Side-chain recognition between a minibinder and an anti-sigma factor antagonist

A lone tryptophan stood out among the leucines, serines and arginines of a largely helical site on the target, an anti-sigma factor antagonist from Actinomadura.

Target sequence: MTTPSGAESVNPPPADGRPRLHWPPHPLLTLTLSQHGHWHILALDGELDMASATDLLAALEHAWATLEPPYVALDLAALSFCDSSGLNALLHGWKRAASLRGELILLRPHPRITAMLRLSGLDQRLTIAPHPAEPPAEPPAEPPG

Starting minibinder, 64 residues: PPPTQPESVRFAREALERYPDREEAIRYLARRLGRDEEQARIFLGVYEENRDEFVDGEWKPLPR

Structure prediction before any mutation:
């Protein structure tokens, strides 16, 4: 029996043993994909660790399969936790985007996450921005209301 | 003053070279960085997984 994945392609079902409302432990992370201009915005809500990094990388692979070039911005405003596995997943995603002549940028990381990016020098690879920069021909992202 | 990024990378390398016990390495690194042990643990984990990506304490540039 096969389950086609056509309904919520980048927001996998939560399966999390630690409750974040009503879900068991594994996905402590909710991923929401939207589009703004030439960017796909992948919003991360919750915790990015070794278990949820798999979900993030799967969502990125889905986005890359549907984008040309892969311009993805990770919105971290609701990301409450990130460990070394999470940071390494961000770097892996950035390397993939660079290899495809795209971009991976970070939006609105919590100051603790920003401090760890700067301490490790990952901010030299992963651009941190207040909003995604549009290519010069398109209007900028609409601010949240 | 907080250490520079190349200094921080050197401290992580020293921590692993000097202390085979991981918790001792983390305590050493936290002290050298002026950070709490959780932050040092996270940084050490990034360093450990990427040590071949550093040249002189800086991330290698990608070839372009």
């Amino acid at each position: 029996m096969t389950t086609p994945s056509g309904a919520e392609s980048v927001n996998p079902p939560p399966a999390d043993g630690r409750p974040r409302l009503h879900w068991p432990p594994h996905p402590l992370l909710t991923l929401t994909l939207s589009q703004h201009g030439h960017w796909h915005i992948l919003a991360l809500d919750g915790e990015l660790d070794m278990a949820s990094a798999t979900d993030l990388l799967a969502a990125l692979e889905h986005a890359w399969a549907t984008l040309e070039p892969p311009y993805v911005a990770l919105d971290l405003a609701a990301l409450s936790f990130c460990d070394s596995s999470g940071l390494n997943a961000l770097l892996h995603g950035w390397k993939r985007a660079a290899s495809l002549r795209g971009e991976l940028i970070l939006l609105r990381p919590h100051p603790r996450i920003t401090a760890m990016l700067r301490l490790s020098g990952l901010d030299q690879r992963l651009t941190i921005a207040p909003h995604p920069a549009e290519p010069p021909a398109e209007p900028p992202a609409e601010p949240p209301g | 003053p907080p250490p520079t990024q190349p200094e921080s990378v050197r401290f992580a390398r020293e921590a692993l070279e000097r202390y085979p016990d991981r918790e001792e390495a983390i305590r050493y690194l936290a002290r050298r960085l002026g950070r709490d042990e959780e932050q040092a643990r996270i940084f050490l984990g990034v360093y450990e997984e990427n040590r071949d990506e550093f040249v002189d304490g800086e991330w290698k540039p990608l070839p372009r």

All structures and effects on binding described here were computed, not measured. In the starting model, the binder's third helix laid I42, F43 and V46 against target D83, S84, L87, M116, L119 and S120. From the following loop, binder W59 reached target L91, G121, L122 and R125, and binder L62 met the tryptophan, W94. Each step edited the best design so far, called the reference.

Step 1. Q5->E, in the binder's first helix, was predicted to impair binding. The glutamine had hydrogen-bonded to target Q124, whereas the variant could not be placed reliably. Glutamate has nearly the same shape, so its negative charge or its lack of a hydrogen-bond donor was the likely cause.

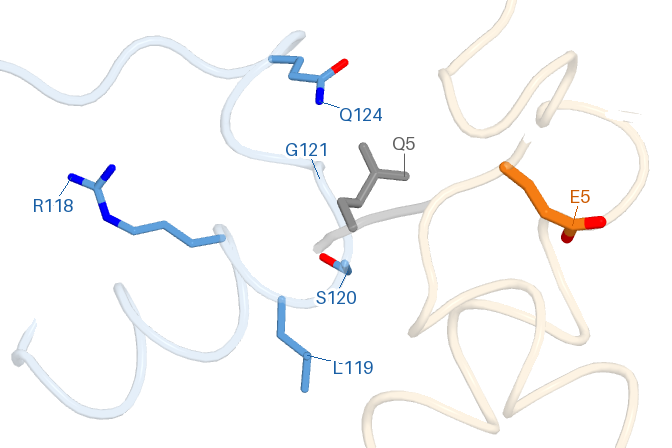
Q5->E laid onto the earlier pose near target R118 to G121 and Q124, with the old side chain gray, the new one orange and target residues blue. Each close-up shows one of several predicted models, with close polar atoms joined by dashes; only those that persist from model to model count as bonds in the text.

Step 2. R64->Q, at the binder's C-terminus, left the ranking essentially unchanged. Neither side chain kept up a contact with the target, which probably explained the indifference to charge. The starting design remained the reference.

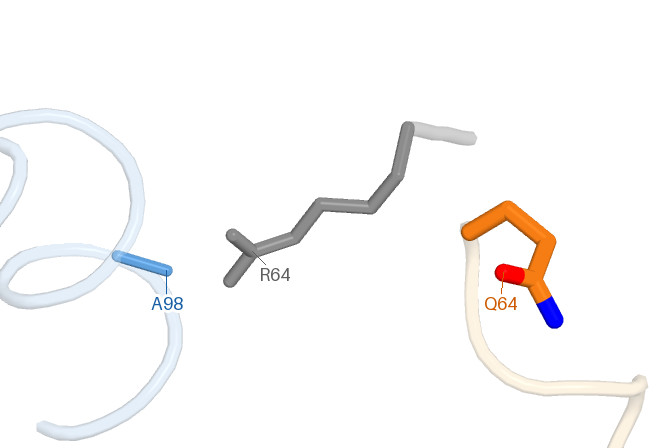
R64->Q, shown with target A98.

Step 3. F54->Y, in the loop after the binder's third helix, brought a large predicted gain. Phenylalanine had made no lasting contact, but the added hydroxyl hydrogen-bonded to the backbone of target S120, and binder Q39 now rested against target M116. Tyrosine plausibly supplied a directional anchor while preserving the ring. This variant became the reference.

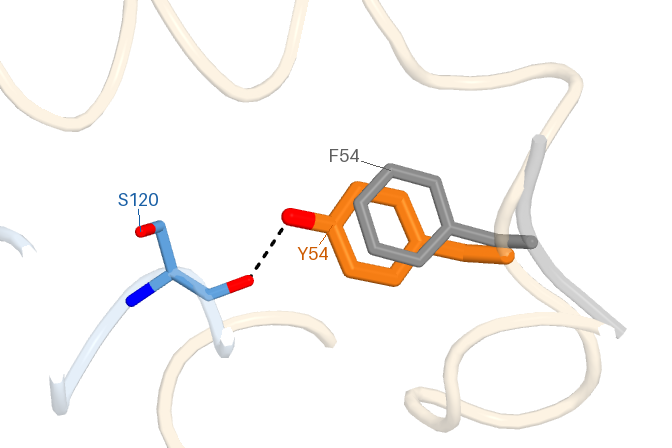
F54->Y, shown with target S120.

Step 4. Q5->D, combined with E38->Q and E49->T in the third helix, ranked far lower. In the reference, binder Q5 had touched target S120 and G121 and bonded to Q124, binder E38 had formed a salt bridge with target R112, and binder E49 had lain against target N88. The variant had no dependable placement, and no single edit could be blamed.

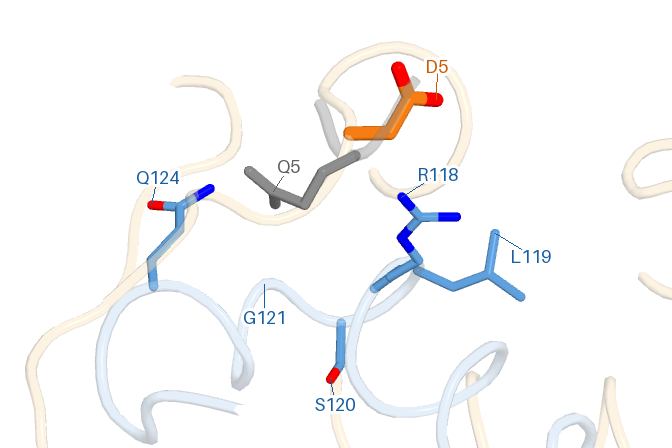
Q5->D laid onto the earlier pose, with target R118 to G121 and Q124.

Step 5. S8->Y, in the first helix, underperformed in silico. Serine had only grazed target L119. Tyrosine packed against it, but binder Q5 lost its contact with target S120. The ring may have been too bulky to fit without disturbing its neighbor along the helix.

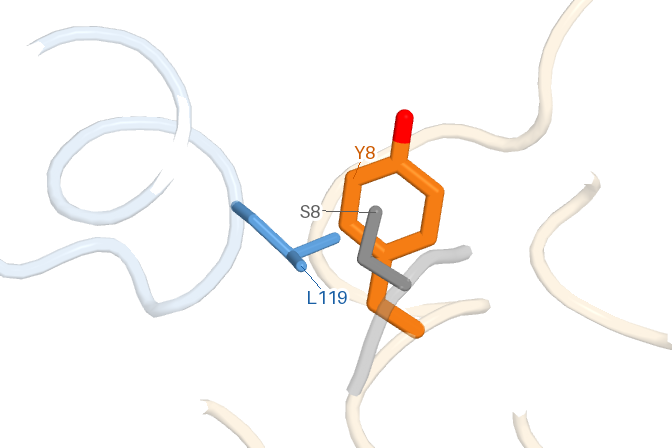
S8->Y, shown with target L119.

Step 6. Q5->E, now made in the presence of Y54, was strongly disfavored by the calculation. Glutamine's contacts with target S120, G121 and Q124 gave way to an uncertain binding mode. As in step 1, an acid seemed ill suited here, perhaps because the end of the target helix presented backbone carbonyls with the acidic D123 nearby.

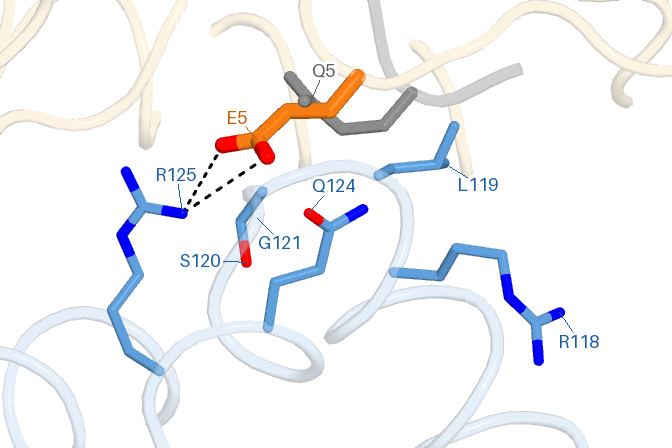
Q5->E, shown with target R118 to G121, Q124 and R125.

Step 7. Together, E38->Y, V46->N and L62->F produced a large predicted loss. Binder E38 had paired with target R112, binder V46 had nestled against target S84, L87 and L122, and binder L62 had met target W94 and R125. No trustworthy complex emerged. A polar amide facing leucines was one plausible cause, though the other edits could have contributed.

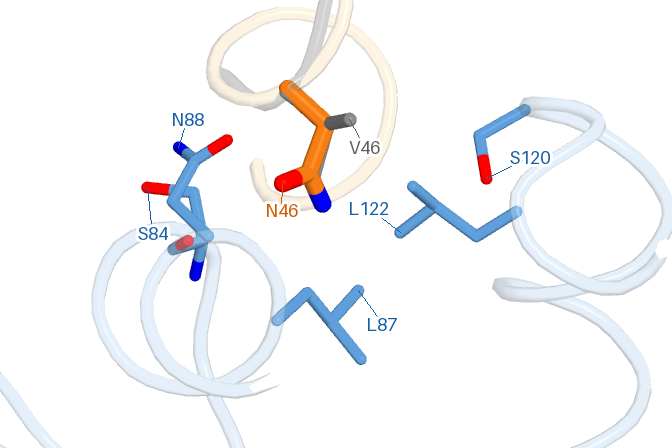
V46->N laid onto the earlier pose, with target S84, L87, N88, S120 and L122.

Step 8. Q5->R was predicted to improve binding. In place of glutamine's bond to target Q124, arginine donated a hydrogen bond to the backbone of target R118 and formed a salt bridge with D123, while still touching G121. Binder W59 lost its bond to the target G121 backbone. A long, positive donor apparently suited the surroundings in which glutamate had fared poorly, and R5 joined the reference.

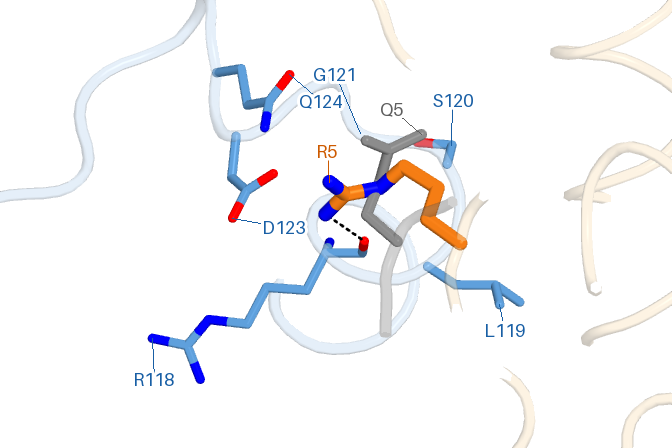
Q5->R, shown with target R118 to G121, D123 and Q124.

Step 9. R32->K in the second helix, Q39->E in the third and W59->M in the terminal loop made no appreciable predicted difference. Binder position 32 stayed out of steady contact. E39 kept target M116 and added a salt bridge with R112. M59 gave up target L91 and the bond to the S120 backbone, but its own backbone bonded to target Q124. Gains and losses may have cancelled, and the edits were not kept.

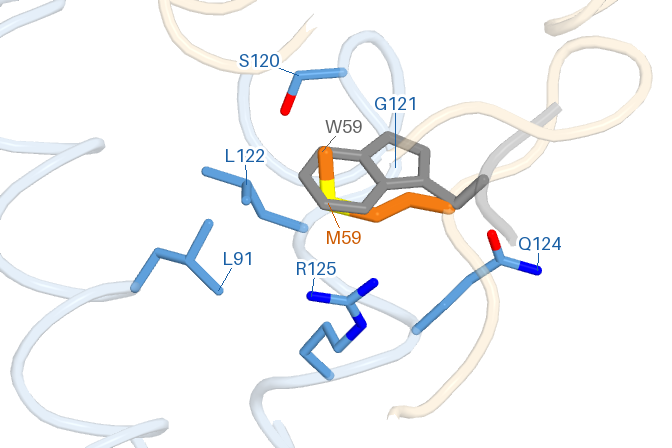
W59->M, shown with target L91, S120 to L122, Q124 and R125.

Step 10. With I42->Y, in the third helix, the design ranked far lower. Isoleucine had fitted against target D83, S84 and M116, and the tyrosine variant found no well-defined position. The space there was probably too tight for a long, rigid ring.

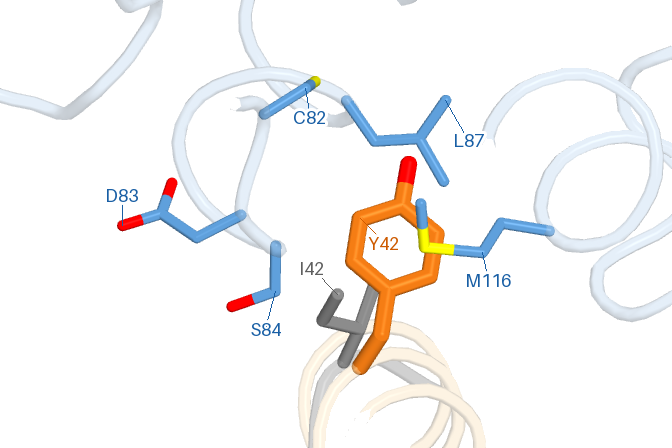
I42->Y, shown with target C82, D83, S84, L87 and M116.

Step 11. The combination of R35->P, Q39->A and E49->I was predicted to impair binding severely. The binder adopted a different pose. Its loop residue 35 left target L119, residue 39 moved from target M116 to the fringe of N88, and residue 49 moved from N88 to target R112, A115, M116 and L119. The new isoleucine may have drawn the helix toward that largely nonpolar patch, but its role was not isolated.

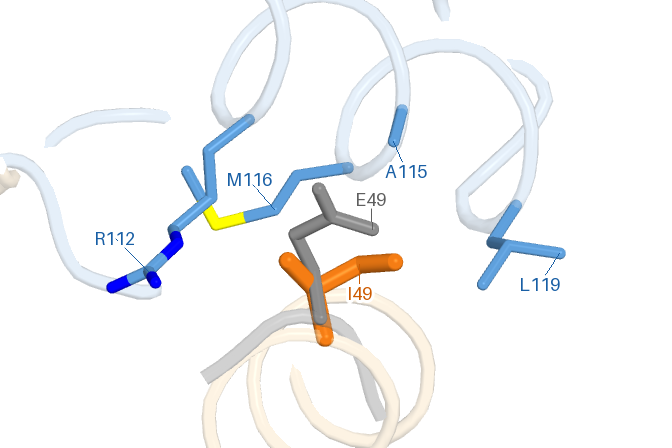
E49->I, with the old binder laid onto the new pose beside target R112, A115, M116 and L119.

Step 12. W59->M alone ranked about level with the reference and was not adopted. Methionine covered the same target residues, L91, G121, L122 and R125. The bond to the target S120 backbone disappeared, while the binder backbone gained one to target Q124. A flexible nonpolar chain thus seemed an adequate substitute for the indole.

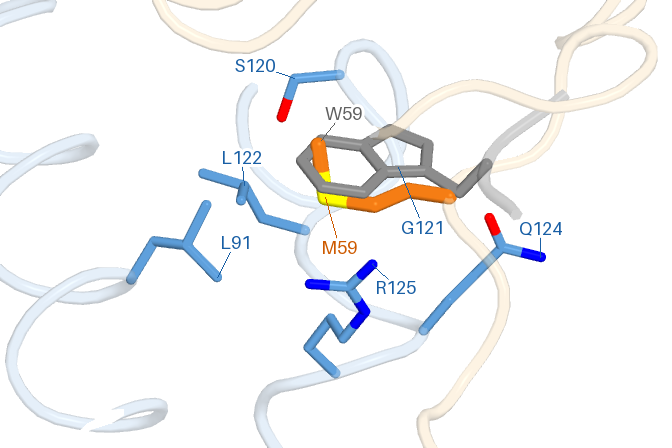
W59->M, shown with target L91, S120 to L122, Q124 and R125.

Step 13. V46->D, in the third helix, underperformed badly in silico. Valine had sat among target S84, L87, S120 and L122, whereas the aspartate variant lacked a credible placement. Stripping water from a carboxylate to bury it beside leucines is costly, an explanation also consistent with the polar asparagine of step 7.

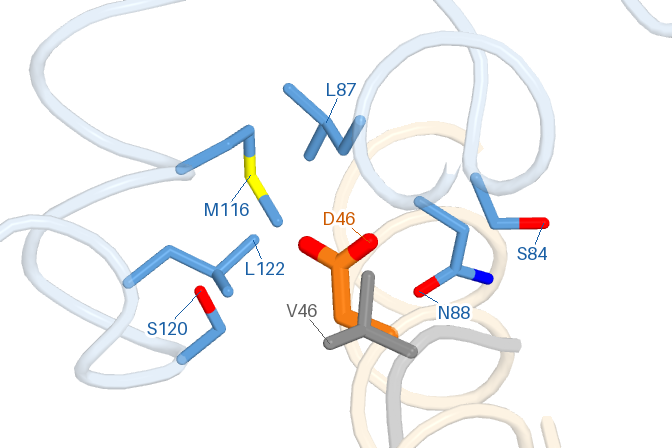
V46->D laid onto the earlier pose, with target S84, L87, N88, M116, S120 and L122.

Step 14. The calculation disfavored E58->N, in the binder's terminal loop. Both side chains merely brushed target Q124, and binder W59 even regained its bond to the target G121 backbone. The contacts did not explain the loss.

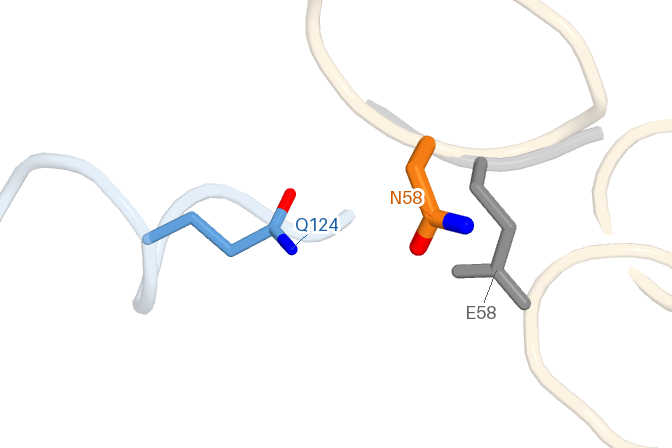
E58->N, shown with target Q124.

Step 15. S8->V, Q39->E and W59->M together outperformed the reference in silico, and all were carried forward. V8 packed against target L119, which serine had scarcely reached. E39 added a salt bridge with target R112, and M59 lay against target L91, L122 and R125, its backbone bonding to Q124. Binder R5 traded target G121 and D123 for a bond to the L119 backbone. Since the other two edits had been neutral in step 9, valine was a likely contributor, although it was never tested alone.

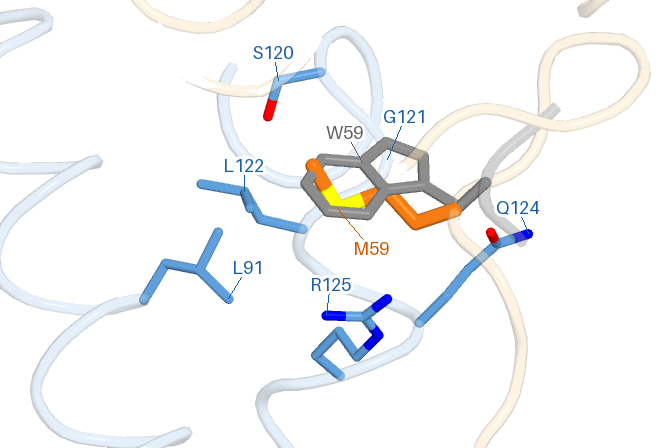
W59->M, shown with target L91, S120 to L122, Q124 and R125.

Step 16. R5->N, with the loop edits R35->E and D36->Y, gave a large predicted loss. Arginine's bonds to the backbone of target R118 and L119 dwindled to glancing contacts with the shorter asparagine. Binder position 35 lost target L119, and position 36 lost its salt bridge with target R112. Contacts with target S120 and Q124 also lapsed elsewhere, and the damage could not be apportioned among the edits.

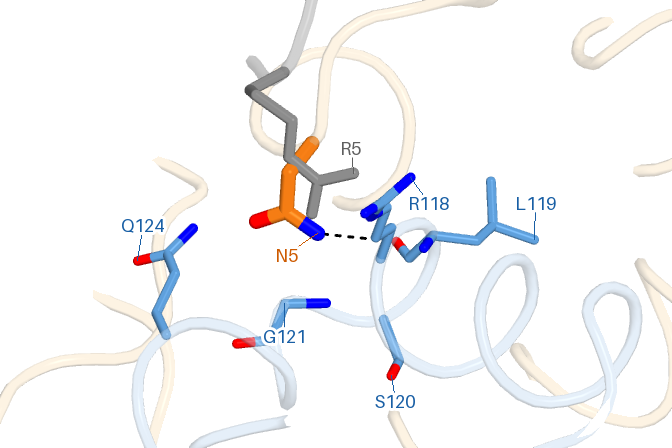
R5->N, shown with target R118 to G121 and Q124.

Step 17. R5->E ranked far lower. Glutamate could not donate arginine's hydrogen bonds to the backbone of target R118 and L119, and it made no stable contact. Binder E58 lost its packing against target Q124 and M59 its bond to it, although binder E49 gained a bond to target N88. The result again suggested that this helix end repelled negative charge.

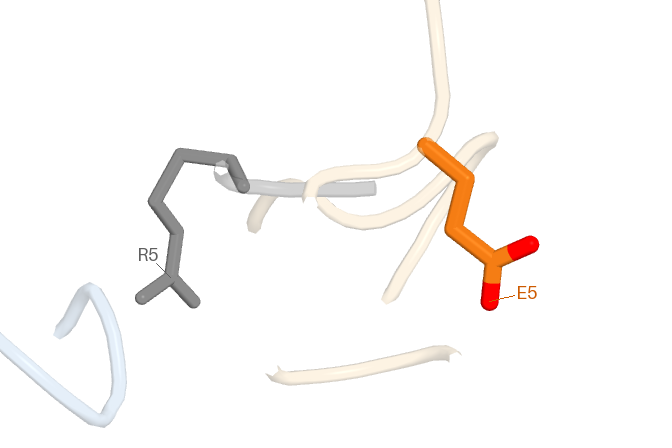
R5->E, with the old binder laid onto the new pose and no target residue near enough to draw.

Step 18. R35->I, in the loop before the third helix, was neutral in the calculation. Arginine had leaned on target L119, which isoleucine only skimmed, and binder E49 gained a hydrogen bond to target N88. Close packing at position 35 appeared dispensable, and the reference stood.

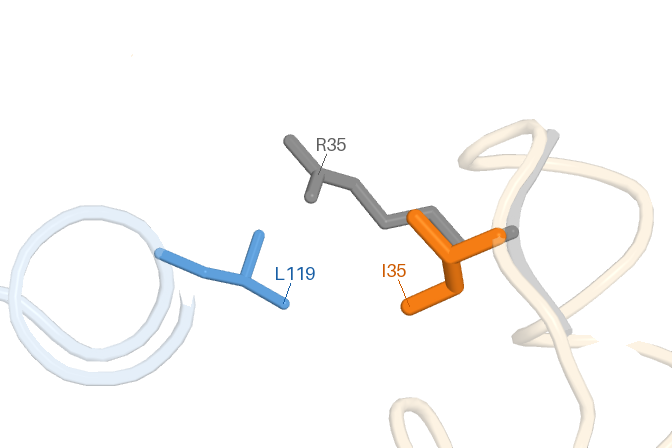
R35->I, shown with target L119.

Step 19. E39->K was predicted to impair binding greatly. Glutamate had lain against target R112 and M116 and paired with the arginine's charge, whereas lysine turned to target L119. Binder L33 and R35 lost their hold on that leucine, and binder D36 lost its salt bridge with R112. Repulsion between lysine and R112 probably unsettled this whole part of the interface.

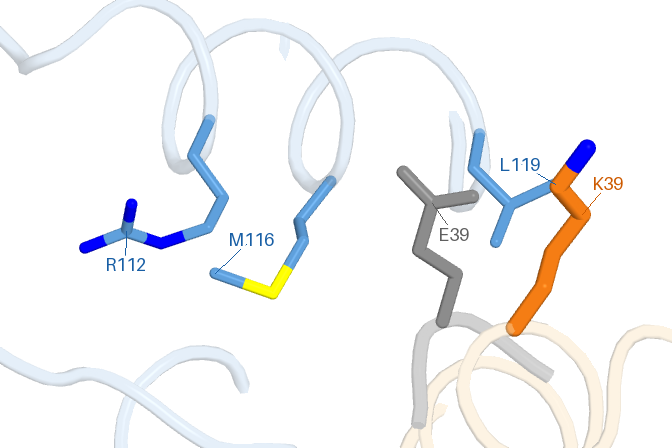
E39->K, shown with target R112, M116 and L119.

The best design was the reference established in step 15. It carried Q5->R, S8->V, Q39->E, F54->Y and W59->M, ranked far higher than the start, and had a confidently predicted interface.

Final sequence: PPPTRPEVVRFAREALERYPDREEAIRYLARRLGRDEEEARIFLGVYEENRDEYVDGEMKPLPR

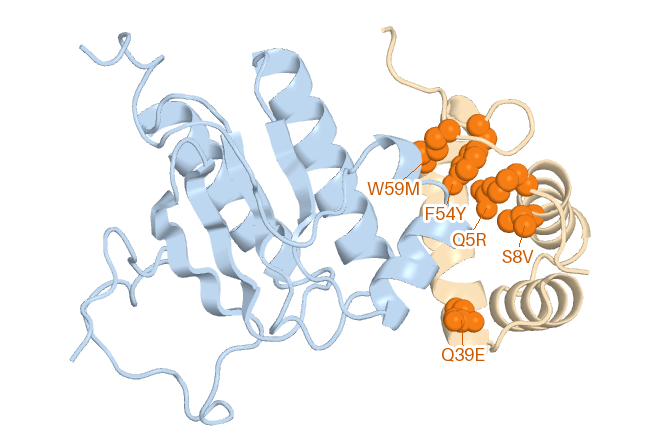
The whole final complex, with the target pale blue, the binder pale orange and side chains that differ from the start as orange spheres.

The predictions favored a binder with compact nonpolar side chains at positions 42 and 46, facing the target surface around S84, L87 and M116. Target L119 was surrounded by binder V8, L33, R35 and F43. In the terminal loop, either tryptophan or methionine served at position 59 against target L91, L122 and R125, while L62 covered target W94.

Around this packing, the calculation preferred hydrogen-bond donors directed at the target backbone: tyrosine at binder position 54 for S120, and arginine at position 5 for R118 and L119. Binder D36 and E39 complemented the charge of target R112, though the benefit of glutamate over glutamine at 39 was not isolated. The predictions argued against acids at binder positions 5 and 46, lysine at 39, tyrosine at 8 or 42 and, for reasons the contacts left open, asparagine at 58.